The target is 6-pyruvoyltetrahydropterin synthase from Rhabditida: MPTVTMERVEMFSACHRLHSKELSDAENKETFGKCNHVNGHGHNYVWKVKLRGEVDPVNGMVYDLAKLKKEMNLVLDTVDHRNLDVDVEFFKTTVSTSENVAIYMYETLKSVMSNPSVLYKVTIEETPKNVFTYKGK

The starting binder is a nanobody: EVQLVESGGGLVQPGGSLRLSCVGSGRISSYLYVGWYRQAPGQEPEFLARIALGDHLLYADSVKGRFTISRDLAKSTVYLQMDYLKPEDTAVYYCNAKAGEGLKEAWGQGTQVTVSS

Predicted starting complex, target first:
């Protein structure tokens, strides 16, 4: 029963503003700097999904890639070409930091997967230099 | 905080039907998923069905073809239509959801379904 790791990568573009409802305007400006600008800013995110599980002895797969593609597209449709803070319910009450984007992408994919037990981790690259990983815990 | 209230359980004869309801607080369109589990005495909880983003439906093999999940957004309600009920369907049925806000999981109190002559 070998265990194999597999990864699928997608990209999406979204805009947002880093702003906490728990902070004053002055505190928000000091904390987030340019990222607090009222008009927002955008990123081209890289989203990496890593699955880990036993290879099925009959079909030879950890997970069907066509199925994973469809499930990932359900999540992408919620964020791609969108304003995270306006269009995504999670970010109406949670600051849309890349850490929280990683959490959102992980938990949302888990909710639509036919077999979420193989979901190992999600990685979000905000830029090539700013990389954030979440493993569900 | 998400609150879920189930109703519609009861006693039904084999081959009969029941429709369970789960009323969710707030707007259920903001939930990542709403679904149903059941638990018979001495057994582990069993997943039955869920409706998630994009009306994505998932059914357990054990109930596929007999149970149908649906929702009415105006009433903030998710339904489980259960047809061709068998004695083995006897259990407490629980509504389960994960809200988009806070990504918090919630469970209802449960509703008893008994399938018996």
């Amino acid at each position: 029963m070998p265990t194999v790791t597999m990864e699928r990568v997608e990209m999406f573009s979204a805009c947002h503003r880093l702003h906490s409802k728990e902070l004053s305007d002055a505190e928000n400006k000091e904390t987030f700097g340019k990222c607090n600008h009222v008009n927002g800013h955008g990123h081209n995110y890289v989203w990496k999904v890593k699955l880990r599980g036993e290879v099925d002895p009959v079909n030879g797969m950890v997970y069907d890639l066509a199925k994973l593609k469809k499930e990932m597209n359900l999540v992408l449709d919620t964020v791609d070409h969108r304003n995270l803070d306006v269009d995504v319910e999670f970010f109406k009450t949670t600051v849309s930091t890349s850490e929280n984007v990683a959490i959102y992408m992980y938990e949302t994919l888990k909710s639509v997967m036919s077999n979420p037990s193989v979901l190992y981790k999600v990685t979000i690259e905000e830029t090539p230099k700013n990389v954030f990983t979440y493993k569900g815990k | 905080e998400v609150q879920l209230v189930e109703s519609g359980g009861g006693l039904v004869q084999p081959g009969g039907s029941l429709r369970l309801s789960c009323v969710g607080s707030g707007r259920i369109s903001s939930y990542l998923y709403v679904g149903w589990y059941r638990q018979a005495p001495g057994q582990e909880p069993e997943f039955l069905a869920r409706i998630a983003l994009g009306d994505h439906l998932l059914y357990a093999d054990s109930v596929k073809g007999r149970f149908t999940i649906s929702r009415d957004l105006a009433k903030s309600t998710v339904y489980l239509q259960m047809d061709y009920l068998k004695p083995e369907d006897t259990a407490v049925y629980y509504c389960n959801a994960k809200a988009g806000e806070g990504l918090k999981e919630a469970w209802g109190q449960g509703t008893q379904v008994t399938v018996s002559s």

The site is mostly helical. Target residues Phe90, Ile103 and Tyr104 form one hydrophobic patch, bordered by acidic Glu89 and Glu107, while Leu74 and Val112 form another near Thr108 and Ser111. Numbering runs sequentially along each chain, not by an antibody scheme.

Every structure and binding outcome here is a prediction, with no experiment behind it. Each candidate adds swaps to the baseline, the best design so far.

The first candidate pairs Tyr33Ile in CDR1 with Glu101Gln in CDR3. Tyr33 rests on target Ser111, and Glu101 lies against target Thr93, close to the like-charged Glu89. The pair is flagged as probably far looser than the baseline. No reliable bound structure emerges, so the contacts cannot say which swap is responsible.

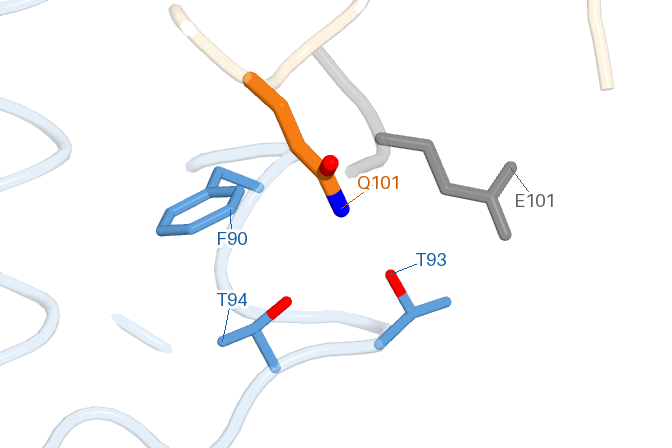
Glu101Gln overlaid on the earlier pose near target Phe90, Thr93 and Thr94, with the old side chain gray, the new one orange and target residues blue. These views use one predicted model apiece and draw its polar contacts as dashes; the text counts only contacts that most of the models share.

Ser30Gly and Leu58Glu change residues that touch target Glu89 and Ser114, respectively. This variant is dropped, as it is predicted to bind far worse. Its placement is uncertain, though a more flexible CDR1 or a charge replacing leucine could each be costly.

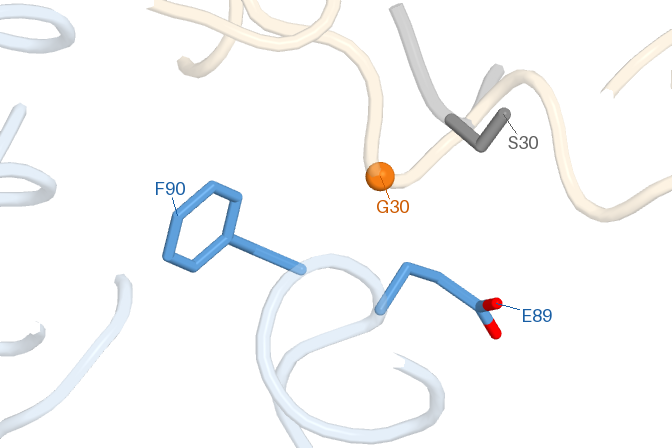
Ser30Gly beside target Glu89 and Phe90.

Next come Leu53Ile, Gly100Leu and Leu103Phe. Leu53 sits on target Thr108 and Val112, Gly100 grazes Glu89 and Phe90, and Leu103 covers the Phe90 patch and Glu107. Predicted recognition of the target is about the same, so the baseline stays. Leu100 now presses on target Glu89 and Phe90, but Ile53 loses Val112, Phe103 misses Tyr104, and binder Arg50 loses its hydrogen bond to the target's Ser111 backbone. Gains and losses may cancel.

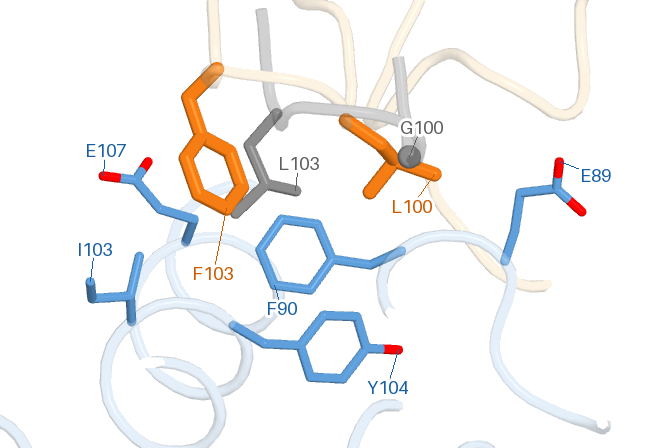
Leu103Phe and Gly100Leu among target Glu89, Phe90, Ile103, Tyr104 and Glu107.

Leu58Lys and Gly102Ser replace the leucine on target Ser114 and a glycine that skims target Phe90 and Thr93. The modelled interaction is greatly weakened. With no dependable pose, the cause stays open, although this is another charge at binder position 58.

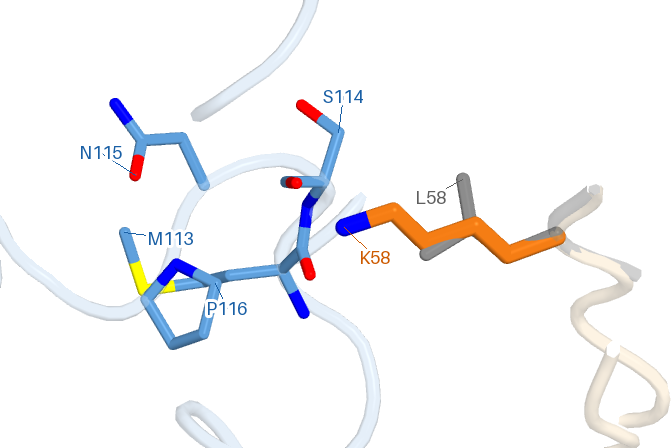
Leu58Lys overlaid on the earlier pose, by the target loop from Met113 to Pro116.

Gly100Lys alone adds a long, positive side chain where glycine hardly reaches target Glu89 and Phe90. Predicted affinity is higher, making this the new baseline. Lys100 lies against Glu89, and their opposite charges plausibly help, although no salt bridge is seen. Binder Leu58 also picks up target Val112 and Met113.

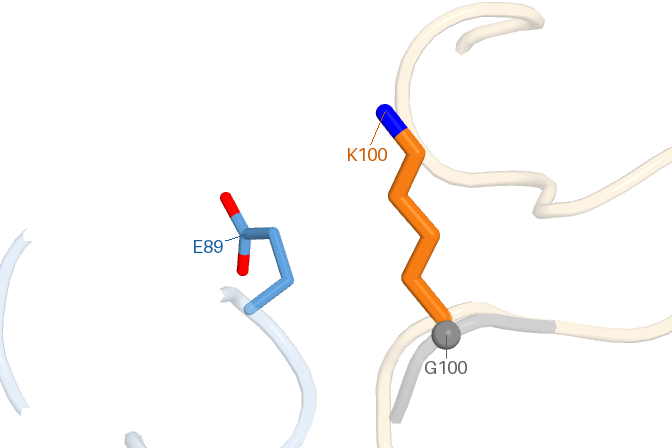
Gly100Lys next to target Glu89.

Leu32Glu puts an acid in place of a CDR1 leucine resting on target Thr108 and Ser111. The result is a large loss of predicted affinity, with no trustworthy pose. A carboxylate here would probably have to shed water while sitting near the target's own Glu107.

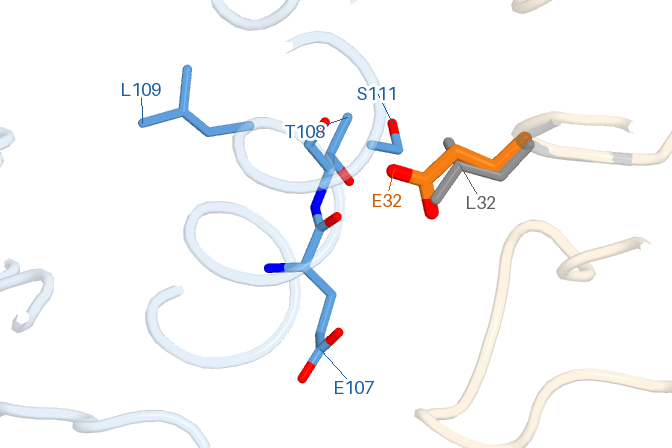
Leu32Glu overlaid on the earlier pose, near target Glu107, Thr108 and Ser111.

Arg50Asn shortens the CDR2 residue that hydrogen-bonds to the backbone of target Ser111. It is flagged as probably much looser than the baseline. Asn50 only brushes Ser111: asparagine can donate hydrogen bonds too, but it apparently lacks the reach.

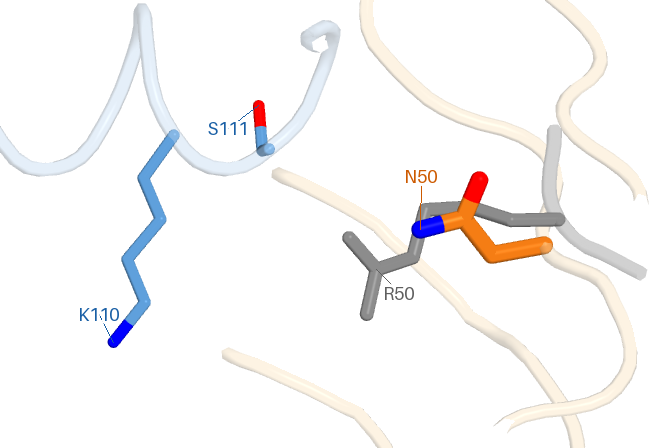
Arg50Asn with target Lys110 and Ser111.

Ala52Ser adds a hydroxyl to a CDR2 residue in faint contact with target Ser111 and Val112. The variant is expected to bind worse and is set aside. Serine's contact is just as faint, and binder Leu58 loses target Met113. The hydroxyl may give up water without earning a hydrogen bond in return.

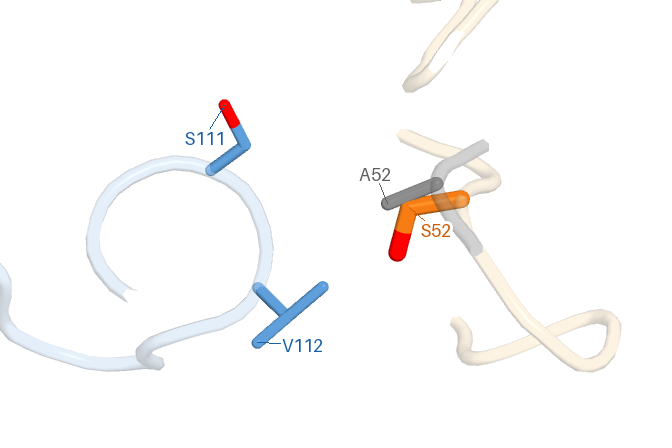
Ala52Ser facing target Ser111 and Val112.

Glu101Ala and Leu103Phe both alter CDR3, where Glu101 touches target Thr93 and Leu103 currently touches Phe90 and Glu107. Computed recognition is better, and both swaps join the baseline. Phe103 adds target Tyr104 to those contacts, while Ala101 makes only glancing ones. An aromatic ring may suit this aromatic patch, and removing an acid near target Glu89 may help, but neither effect is isolated.

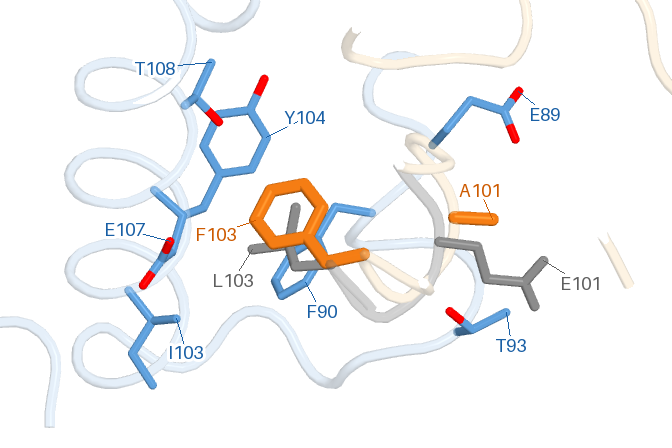
Leu103Phe and Glu101Ala with target Glu89, Phe90, Thr93, Tyr104 and Glu107.

Lys100Gln, Ala101Thr and Gly102Met rewrite three consecutive positions. Lys100 leans on target Glu89 and shares a backbone hydrogen bond with Phe90, while the other two hardly engage. The predicted interaction is weakened. Gln100 still touches Glu89 and bonds to the Phe90 backbone, its bulkier neighbors gain no real grip, and binder Phe103 trades target Tyr104 for Ile103. Losing the positive charge is one possible cause.

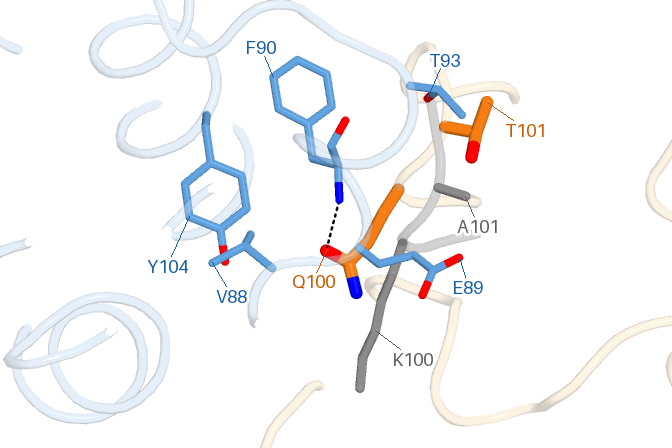
Lys100Gln and Ala101Thr near target Glu89, Phe90 and Thr93.

Leu32Tyr brings an aromatic ring to the leucine's spot on target Thr108 and Ser111. Computed affinity is far lower than the baseline's. Tyr32 keeps Thr108 and reaches target Tyr104, but leaves Ser111. Together with the glutamate result, this suggests a place for a medium-sized nonpolar side chain.

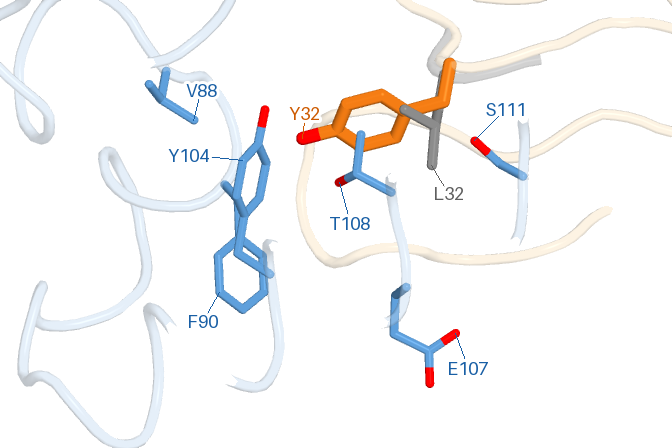
Leu32Tyr among target Tyr104, Thr108 and Ser111.

Another candidate combines His56Asn and Lys98Tyr. His56 nestles against target Leu74 and Val112 and hydrogen-bonds to the Val112 backbone, whereas Lys98 only skirts target Glu107. Predicted affinity falls steeply. Tyr98 gains a hydrogen bond to Glu107, but Asn56 retains only Leu74, and binder Leu58 slips off Val112 and Met113. Poorer packing around Val112 may be the cost, though the swaps cannot be separated.

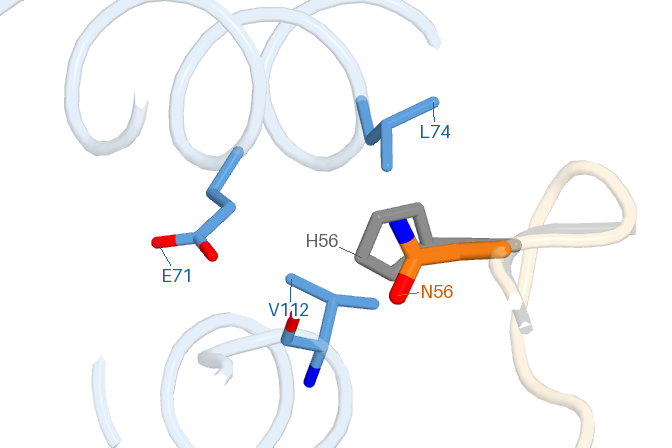
His56Asn with target Glu71, Leu74 and Val112.

Arg50Ser and Leu58Arg change the arginine bonded to target Ser111 and the leucine lying along target Val112, Met113 and Ser114. The pair comes out as probably far looser than the baseline. Ser50 has no lasting contact, and Arg58 lies on target Ser114 and Pro116. Judging by Arg50Asn, losing the backbone bond could be enough to explain it.

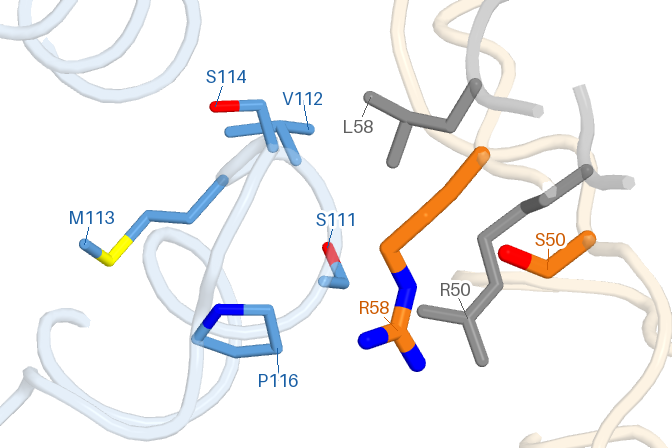
Leu58Arg and Arg50Ser along target Ser111, Val112, Met113, Ser114 and Pro116.

Arg50Ser is also tried with Lys100Asn, changing the partners of target Ser111 and of Glu89 and Phe90. This variant is predicted to bind far worse and is discarded. Ser50 again falls short of the target, and Asn100 keeps Glu89 but loses the bond to Phe90. Giving up backbone hydrogen bonds in both regions probably matters.

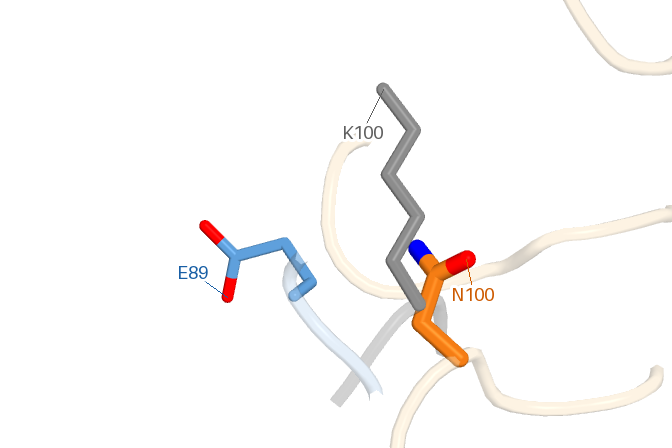
Lys100Asn beside target Glu89.

Leu53Ile and Gly54Lys are neighbors in CDR2, where Leu53 now rests on target Thr78 and Gly54 has no consistent partner. Modelled recognition is better, and both are carried forward. Ile53 settles on target Leu74 and Val112, and Lys54 also meets Leu74, presumably through its hydrocarbon stem. Fuller coverage of this hydrophobic patch is a likely reason for the pair's gain.

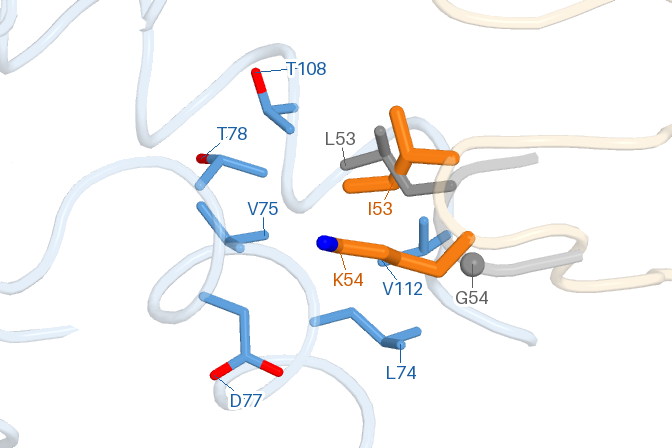
Leu53Ile and Gly54Lys by target Leu74, Asp77, Thr78 and Val112.

Tyr33Asp, Leu58Ile and Gly102Asn span all three CDRs. Tyr33 lies on target Ser111, Leu58 runs along Val112 to Ser114, and Gly102 grazes Phe90 and Thr93. The predicted interaction is strengthened, and all three enter the baseline. Asp33 hydrogen-bonds to Ser111, Ile58 keeps only Val112, and Asn102 stays peripheral. Binder Arg50 adds a bond to the target's Met113 backbone, and binder Phe103 reaches target Ile103. The new hydrogen bonds may explain the gain, but no single swap can claim it.

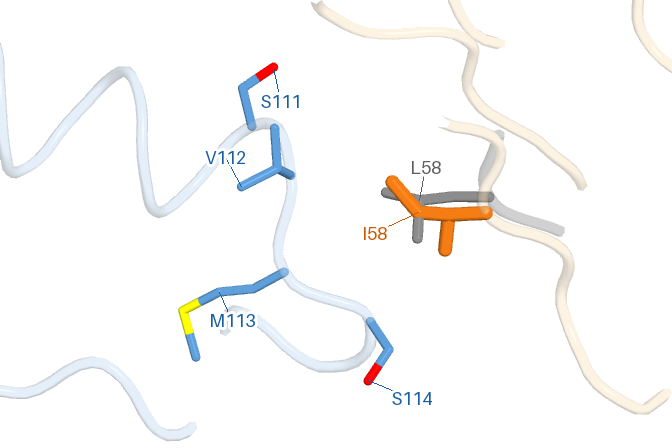
Leu58Ile beside target Ser111, Val112, Met113 and Ser114.

That candidate is the best overall, and it is predicted to bind far better than the start. It carries Tyr33Asp, Leu53Ile, Gly54Lys, Leu58Ile, Gly100Lys, Glu101Ala, Gly102Asn and Leu103Phe.

Its sequence is: EVQLVESGGGLVQPGGSLRLSCVGSGRISSYLDVGWYRQAPGQEPEFLARIAIKDHLIYADSVKGRFTISRDLAKSTVYLQMDYLKPEDTAVYYCNAKAKANFKEAWGQGTQVTVSS

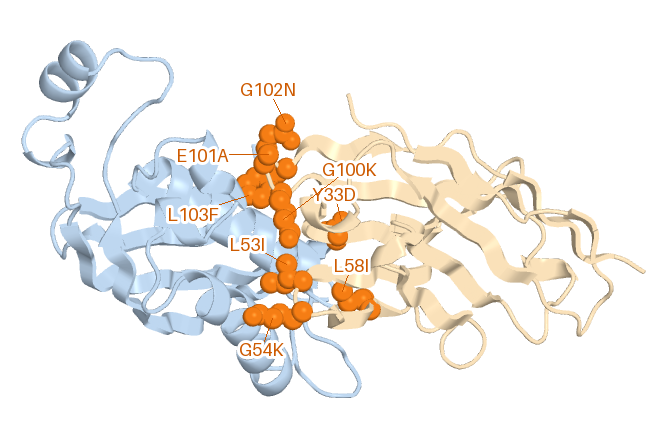
The final complex, with the target pale blue, the binder pale orange and side chains that differ from the start as orange spheres.

The predictions favor a binder that hydrogen-bonds to the target backbone at the helix end, from Ser111 to Met113, and covers both hydrophobic patches. Single swaps give the clearest evidence: a long hydrogen-bond donor at binder position 50 (arginine), a medium nonpolar residue at 32 (leucine), a small nonpolar one at 52 (alanine), and lysine at 100 facing target Glu89.

With less certainty, combined swaps favor binder His56, Ile53, Lys54 and Ile58 around target Leu74 and Val112. They also support an aromatic Phe103 on the target's Phe90 patch, a small neutral residue at binder position 101, and Asp33 as a partner for target Ser111.

The same predictions argue against shortening binder Arg50, putting an acid or a bulky ring at 32, or adding a hydroxyl at 52. Charged residues at 58 and asparagine at 56 also look risky, though they appear only alongside other swaps.